User: A phenylalanine on one of the target's helices lies at the binding site, alongside methionines and the edge of a strand. The target is a DUF3768 domain-containing protein from Alphaproteobacteria, and the binder is a 76-residue minibinder.

Target sequence: MTNMDNDKLCPSSEQITNAGRRQNGCQSEACKGYGSMGCTCRIRELNDRLRTTMSGGLVHMTDGIAVLGLSTVNAIFKAISTFTDFTPDNDPWGEHDCAVMEVGGHRIIWKIDYYDRHRTYHSPDAADPKVTVRVLTIMLSQEY

Starting binder: MSEELEEQFESLEDVQDEIEEIAEEAEDEMEFLEMLAELVKENGYPPGMYAFKLGNKIRPIYVSEKGVFEVHRHLQ

Modelled complex:
């Protein structure tokens, strides 16, 4: 009785298999219709939207990224938006919230963090965009 | 690294009054950056690195076709 629709929205098969045995506990209205595993799927959907469209959150970069130049920065954005190599080792919760990649000879890290609306504390519910400020940060690996 | 940032960033001083107006109107940072993105687009600023003054702070940004993104100094 696990959610077949969640498999369409949440492509990490091994992560979902293991997580299907955990108590999720999410009660957010933003997760309505997703079941006990739906909060992870919703978080993934929101993260994928931010990294593929650069909207739905704040996008920050370090000065080390910015000084690489327009062509390299555009290539980095494209690489982030098209990245699909999430595995149980690098993405154990299936949220698609961070990765390391090589672009233009540079090793970069990007990550999405979830804050409350004042950006003072962690979000009370990362699956609910009404109470979350999502921040994508892009940096060189040596800056991490 | 910081001197490279200053040398590589172009000024938005020609629209400084407008930047100050949208900073007063915006409810939060996300709305401010969305309004700033529209401002730079309407005024024909090409994609690139820019900086503007807001209060006593210089704020470096990256302007792209997809929006305006903040640049942060990373101290090692």
């Amino acid at each position: 009785m696990t959610n077949m629709d969640n498999d369409k929205l949440c492509p990490s098969s091994e992560q979902i298999t293991n997580a299907g045995r955990r108590q999720n506990g999410c009660q957010s209205e933003a997760c309505k219709g997703y079941g006990s595993m739906g909060c992870t799927c919703r978080i993934r959907e929101l993260n994928d939207r931010l990294r593929t469209t650069m909207s739905g959150g704040l996008v920050h970069m370090t000065d080390g990224i910015a000084v690489l130049g327009l062509s390299t920065v555009n290539a980095i954005f494209k690489a982030i938006s098209t990245f699909t190599d999430f595995t149980p080792d690098n993405d154990p919760w299936g949220e698609h919230d961070c990765a390391v990649m090589e672009v233009g000879g540079h090793r970069i890290i990007w990550k999405i963090d979830y804050y409350d609306r004042h950006r003072t504390y962690h979000s009370p519910d990362a699956a609910d965009p009404k109470v979350t400020v999502r921040v994508l940060t892009i940096m060189l690996s040596q800056e991490y | 690294m910081s001197e490279e940032l200053e040398e590589q960033f172009e000024s938005l001083e020609d629209v400084q009054d407008e930047i100050e107006e949208i900073a007063e109107e915006a409810e939060d940072e996300m709305e401010f950056l969305e309004m700033l993105a529209e401002l730079v687009k309407e005024n024909g600023y090409p994609p690139g690195m820019y900086a503007f003054k807001l209060g006593n702070k210089i704020r470096p940004i990256y302007v792209s076709e997809k929006g305006v993104f903040e640049v942060h100094r990373h101290l090692q």

How do they meet?

Advisor: The binder's third strand pairs with the target's strand through backbone hydrogen bonds, while nearby side chains reach the target's helices, including that phenylalanine, Phe77. Every structure and outcome here is computed, so even believable effects on binding remain unmeasured. Each variant mutates the baseline, the best binder so far, and is ranked against it.

User: What does Glu70Met do in the third strand?

Advisor: It ranks about the same and is not kept. Either residue touches target His60 and bonds through its backbone to target Val59 and Met61, pairing that needs no particular side chain.

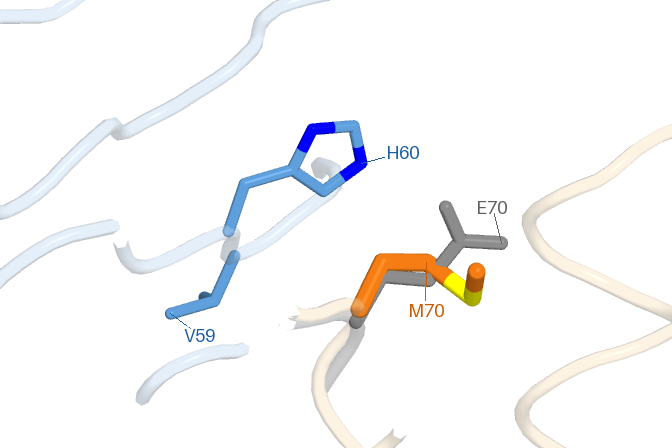
Glu70Met beside target Val59 and His60, with the old side chain gray, the new one orange and target residues blue. In every panel, a dashed line is a polar contact in that particular model; the discussion ignores those that don't recur across predictions.

User: And Gln76Leu, at the C-terminus?

Advisor: The ranking hardly moves, so Gln76 stays. Glutamine only grazes target Gln142, and leucine merely brushes that residue and Glu143, probably burying little surface.

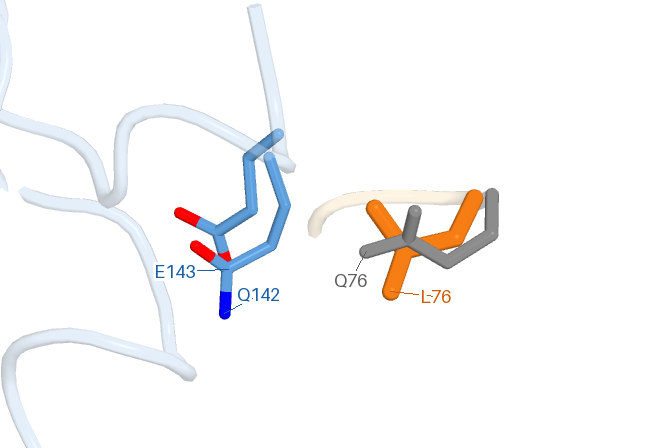
Gln76Leu near target Gln142 and Glu143.

User: What about Phe69Leu, in the third strand?

Advisor: This ranks lower and is dropped. Leucine reaches the same target residues, Met54, Val59, Met61 and Phe77, but presumably fills this hydrophobic pocket less well than a flat aromatic ring.

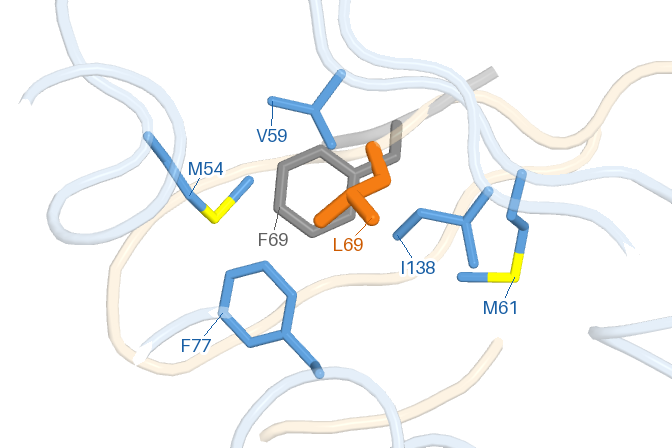
Phe69Leu among target Met54, Val59, Met61, Phe77 and Ile138.

User: How does Lys66Phe fare, in the loop before that strand?

Advisor: It ranks higher and becomes the baseline. Lysine touches target Met54; phenylalanine keeps that contact and adds Phe77, which binder Tyr62 gives up. A ring likely suits this oily patch better than a charged chain.

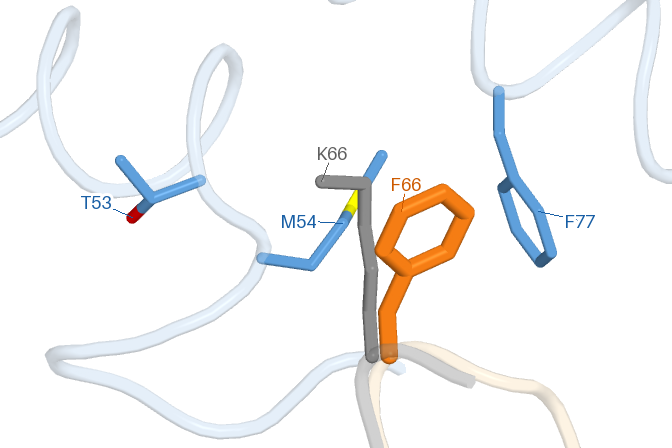
Lys66Phe with target Thr53, Met54 and Phe77.

User: What happens with Phe66Met and Phe69Leu together?

Advisor: The pair ranks far lower and is discarded. Both retain their target neighbors, and methionine adds Thr52 and Thr53, so lost partners at these positions don't explain it. Removing both rings may loosen the fit around target Phe77, though methionine's share is unclear.

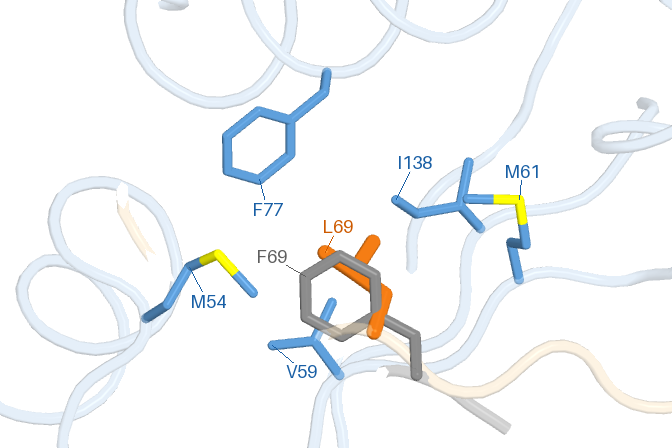
Phe69Leu amid target Met54, Val59, Met61, Phe77 and Ile138.

User: And Phe69Trp with Gln76Ile?

Advisor: Far lower, so neither is kept. Tryptophan loses target Met61, binder Phe66 loses target Met54, and Ile76 makes no lasting contact. The larger ring may fit poorly, but it is not tested alone.

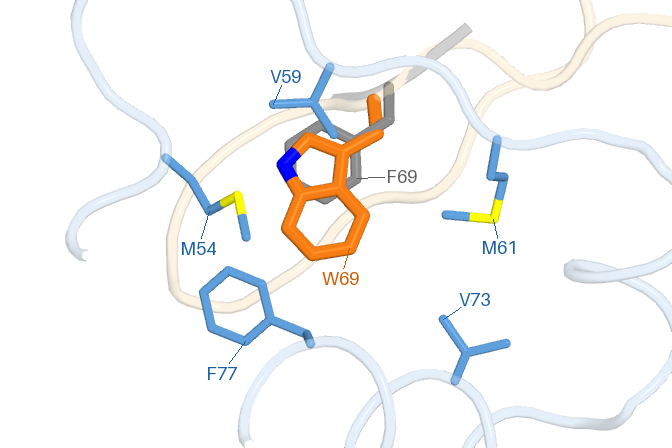
Phe69Trp with target Met54, Val59, Met61, Val73 and Phe77.

User: What of Val71Phe and His72Ser, further along the strand?

Advisor: They rank far below the baseline, which stands. The binder shifts on the target. Phe71 retains target Met61 and Ala66 but loses valine's contact with Asp63. Ser72 touches target Thr62 but gives up histidine's hydrogen bond to His60 and the backbone bond to Asp63. Either mutation could be disturbing the strand pairing.

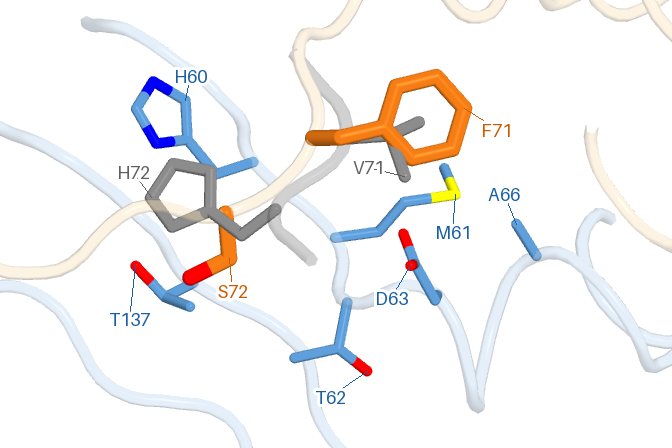
His72Ser and Val71Phe by target His60, Met61, Thr62, Asp63, Ala66 and Thr137.

User: How about Leu5Val, in the first helix, with Phe69Met?

Advisor: This variant also ranks far lower and is set aside. Val5 keeps target Asp63 and adds Val67, while Met69 touches the same residues as phenylalanine. The contacts explain little; a flexible chain may be a poor substitute for the ring.

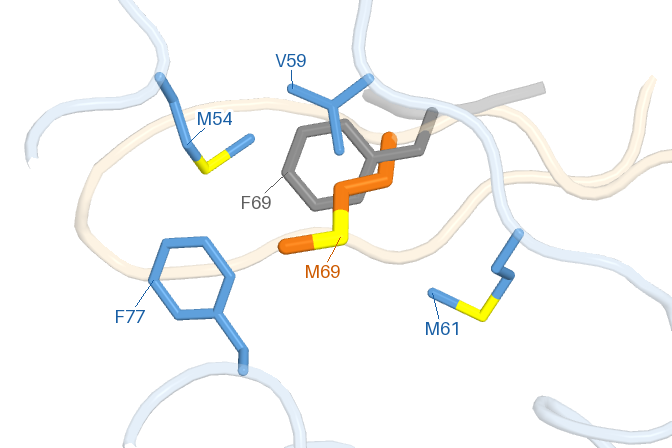
Phe69Met among target Met54, Val59, Met61 and Phe77.

User: What if Val71Phe comes with the loop mutation Pro47Tyr?

Advisor: The result ranks lower, leaving the baseline unchanged. Tyr47 rests against target Leu70, which proline only skims. However, Phe71 again loses target Asp63, and binder Met49 loses target Ala66 and Val67. Crowding at position 71 is plausible but unproven.

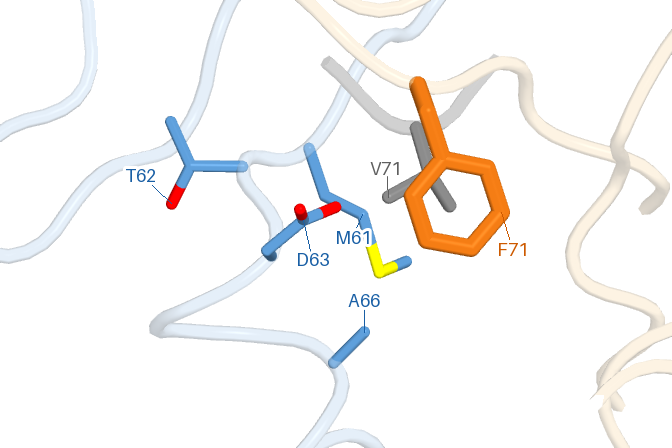
Val71Phe next to target Met61, Thr62, Asp63 and Ala66.

User: And Gln8Glu in the first helix, plus Ser64Gln in the second strand?

Advisor: They rank about level and are not adopted. Position 8 grazes target Val67 either way. Gln64 hydrogen-bonds to target Asn74 and leans on Phe77, which serine scarcely reaches. Losing binder Glu70's backbone bond to target Val59 may offset that.

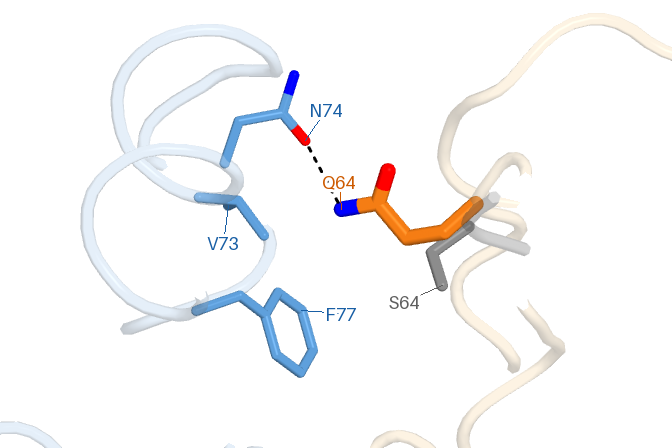
Ser64Gln facing target Val73, Asn74 and Phe77.

User: What about Phe69Leu with His74Tyr, in the tail?

Advisor: That combination ranks far lower and is dropped. Leu69 now misses target Met54 and Met61. Tyr74 still touches target Glu143 but loses histidine's hydrogen bond to its backbone, along with the Thr62 contact. Both mutations may contribute.

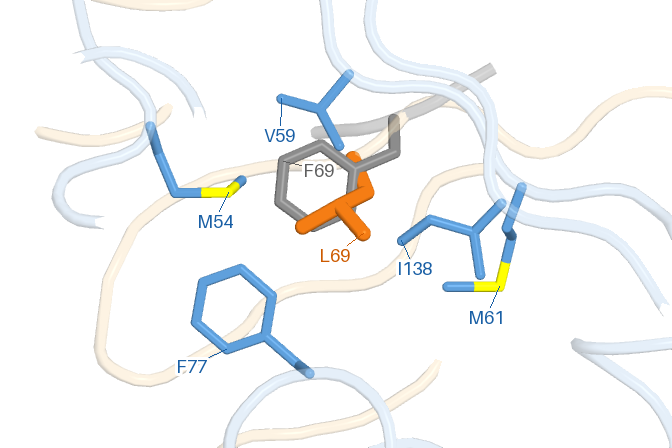
Phe69Leu shown with target Met54, Val59, Met61, Phe77 and Ile138.

User: What does the neighboring Arg73Tyr do?

Advisor: It leaves the ranking much as it is, so arginine remains. Both side chains lie at the fringe of target Asp63, suggesting that this positive charge contributes little.

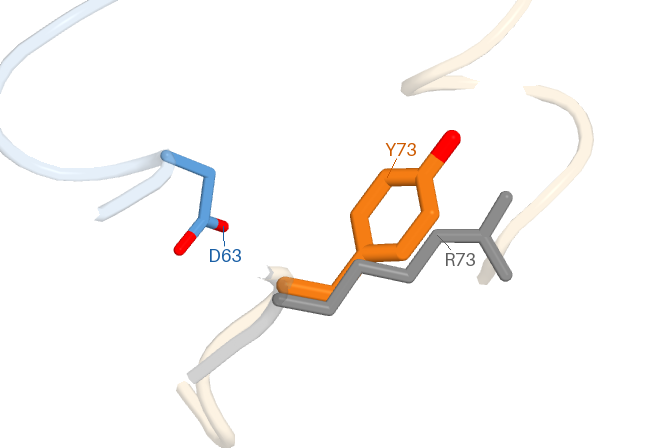
Arg73Tyr near target Asp63.

User: And Phe69Tyr by itself?

Advisor: It ranks far lower, and phenylalanine stays. Tyrosine loses target Met54, binder Phe66 loses target Met54 and Phe77, and the backbone bond to target Val59 disappears. The added hydroxyl is probably hard to accommodate in a tight, nonpolar pocket.

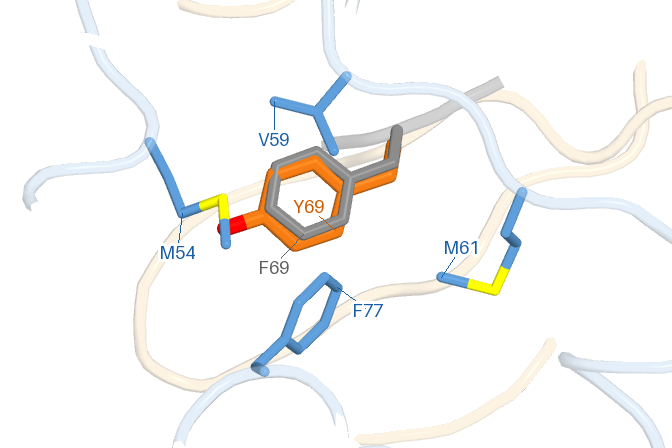
Phe69Tyr among target Met54, Val59, Met61 and Phe77.

User: How do Pro60Arg, in the second strand, and His72Ile fare?

Advisor: Together they rank higher and form the new baseline. Arg60 makes a salt bridge with target Asp63, where proline has no lasting contact. Ile72 gives up the hydrogen bond to target His60 but lies against His60 and Thr62, with its backbone pairing intact. Isoleucine also favors strands, though the credit cannot be divided.

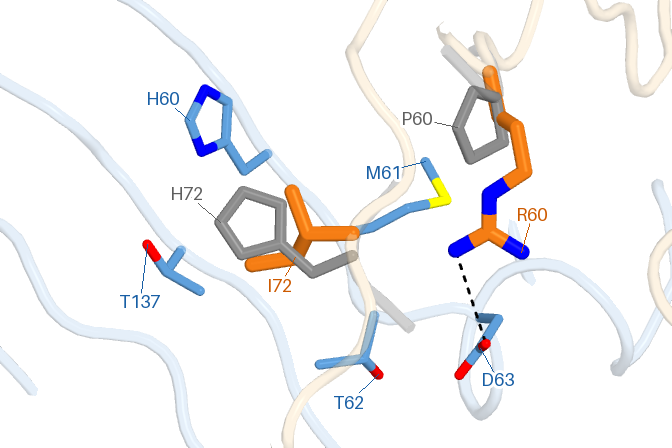
His72Ile and Pro60Arg with target His60, Met61, Thr62, Asp63 and Thr137.

User: Then what about Ile72Asn with Arg73Tyr?

Advisor: The ranking falls, and neither carries forward. Asparagine hydrogen-bonds to target His60 but loses the nonpolar contact with His60 and Thr62. Tyr73 settles against target Asp63, and binder Arg60's salt bridge disappears. Since Arg73Tyr is neutral on the earlier baseline, asparagine is the likelier cause.

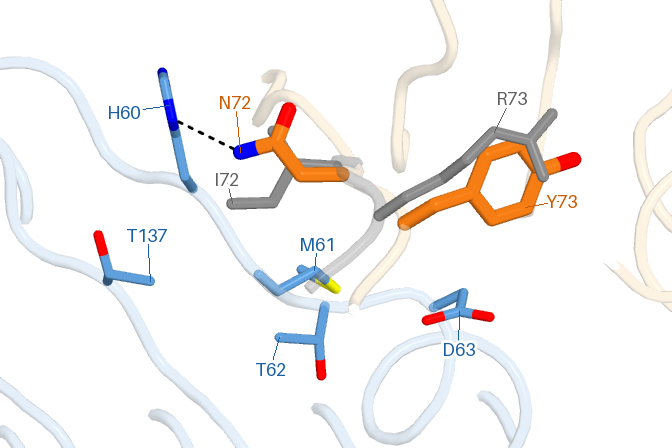
Ile72Asn and Arg73Tyr by target His60, Met61, Thr62, Asp63 and Thr137.

User: What does Tyr62Met do in the second strand?

Advisor: It ranks roughly even, so tyrosine is retained. Methionine loses target Leu70 but still covers Met61, Ala66 and Val73, suggesting that hydrophobic bulk can serve here without a ring.

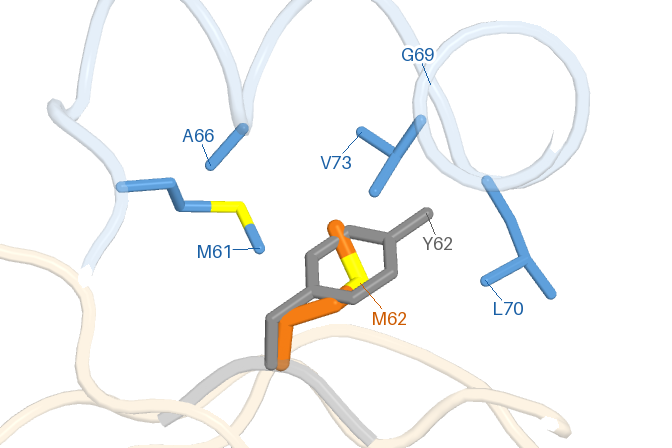
Tyr62Met beside target Met61, Ala66, Gly69, Leu70 and Val73.

User: And the loop mutation Glu65Tyr with Val71Lys?

Advisor: These rank far lower and are discarded. Position 65 has no lasting contact before or after. Lys71 abandons target Met61, Asp63 and Ala66, only brushing Val59, and the binder moves. The cost of burying a charge in valine's place is a likely explanation.

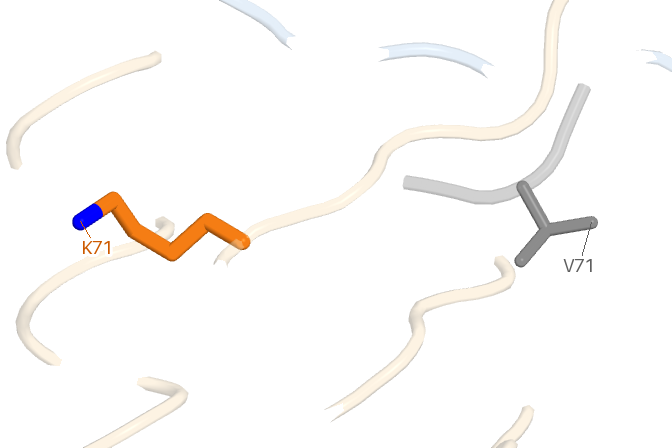
Val71Lys, with the old binder laid onto the new pose and no target residue close enough to draw.

User: What about Glu7Lys, in the first helix, with Ser64Leu?

Advisor: This variant ranks higher and becomes the baseline, despite losing binder Arg60's salt bridge. Neither residue at position 7 holds a target contact. Leu64 nestles against target Val73 and Phe77, where serine hardly reaches, and binder Tyr62 gains a hydrogen bond to the backbone of target Leu70. Leucine's nonpolar coverage is the likelier cause, although it is not isolated.

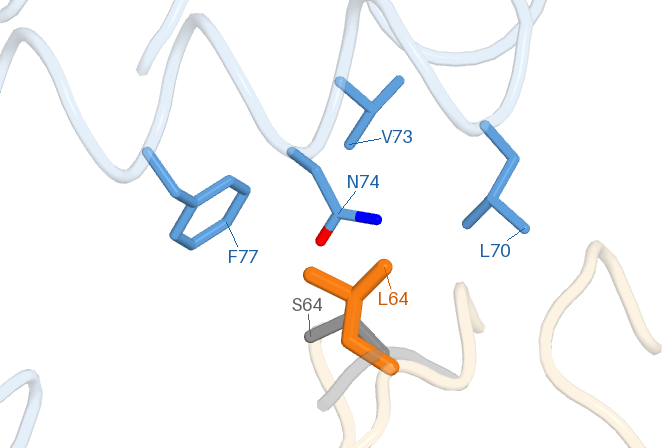
Ser64Leu with target Leu70, Val73, Asn74 and Phe77.

User: Which design is best overall?

Advisor: That last baseline, carrying Glu7Lys, Pro60Arg, Ser64Leu, Lys66Phe and His72Ile. It ranks far higher than the start, and its interface is confidently predicted.

Final binder: MSEELEKQFESLEDVQDEIEEIAEEAEDEMEFLEMLAELVKENGYPPGMYAFKLGNKIRRIYVLEFGVFEVIRHLQ

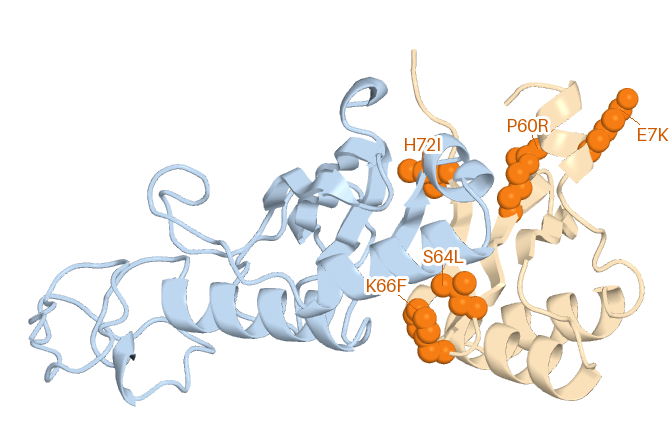
The final complex, with the target pale blue, the binder pale orange and side chains that differ from the start as orange spheres.

User: So what does this target want from a binder?

Advisor: The predictions favor a paired strand flanked by hydrophobic side chains. Binder positions 70 and 72 supply backbone bonds to target Met61 and Asp63. Position 69 prefers phenylalanine against target Met54, Val59 and Phe77; leucine and tyrosine each rank lower, as do variants containing methionine or tryptophan there. Binder Phe66 and Leu64 extend the cover over target Phe77, and position 62 takes tyrosine or methionine.

Compact valine appears best at binder position 71, isoleucine suits 72 beside target His60 and Thr62, and His74 is worth retaining near target Glu143. The side chains at binder positions 70, 73 and 76 tolerate the replacements tried. The predictions argue against disturbing Phe69 and, less directly, against bulk or charge at 71 and small polar residues at 72.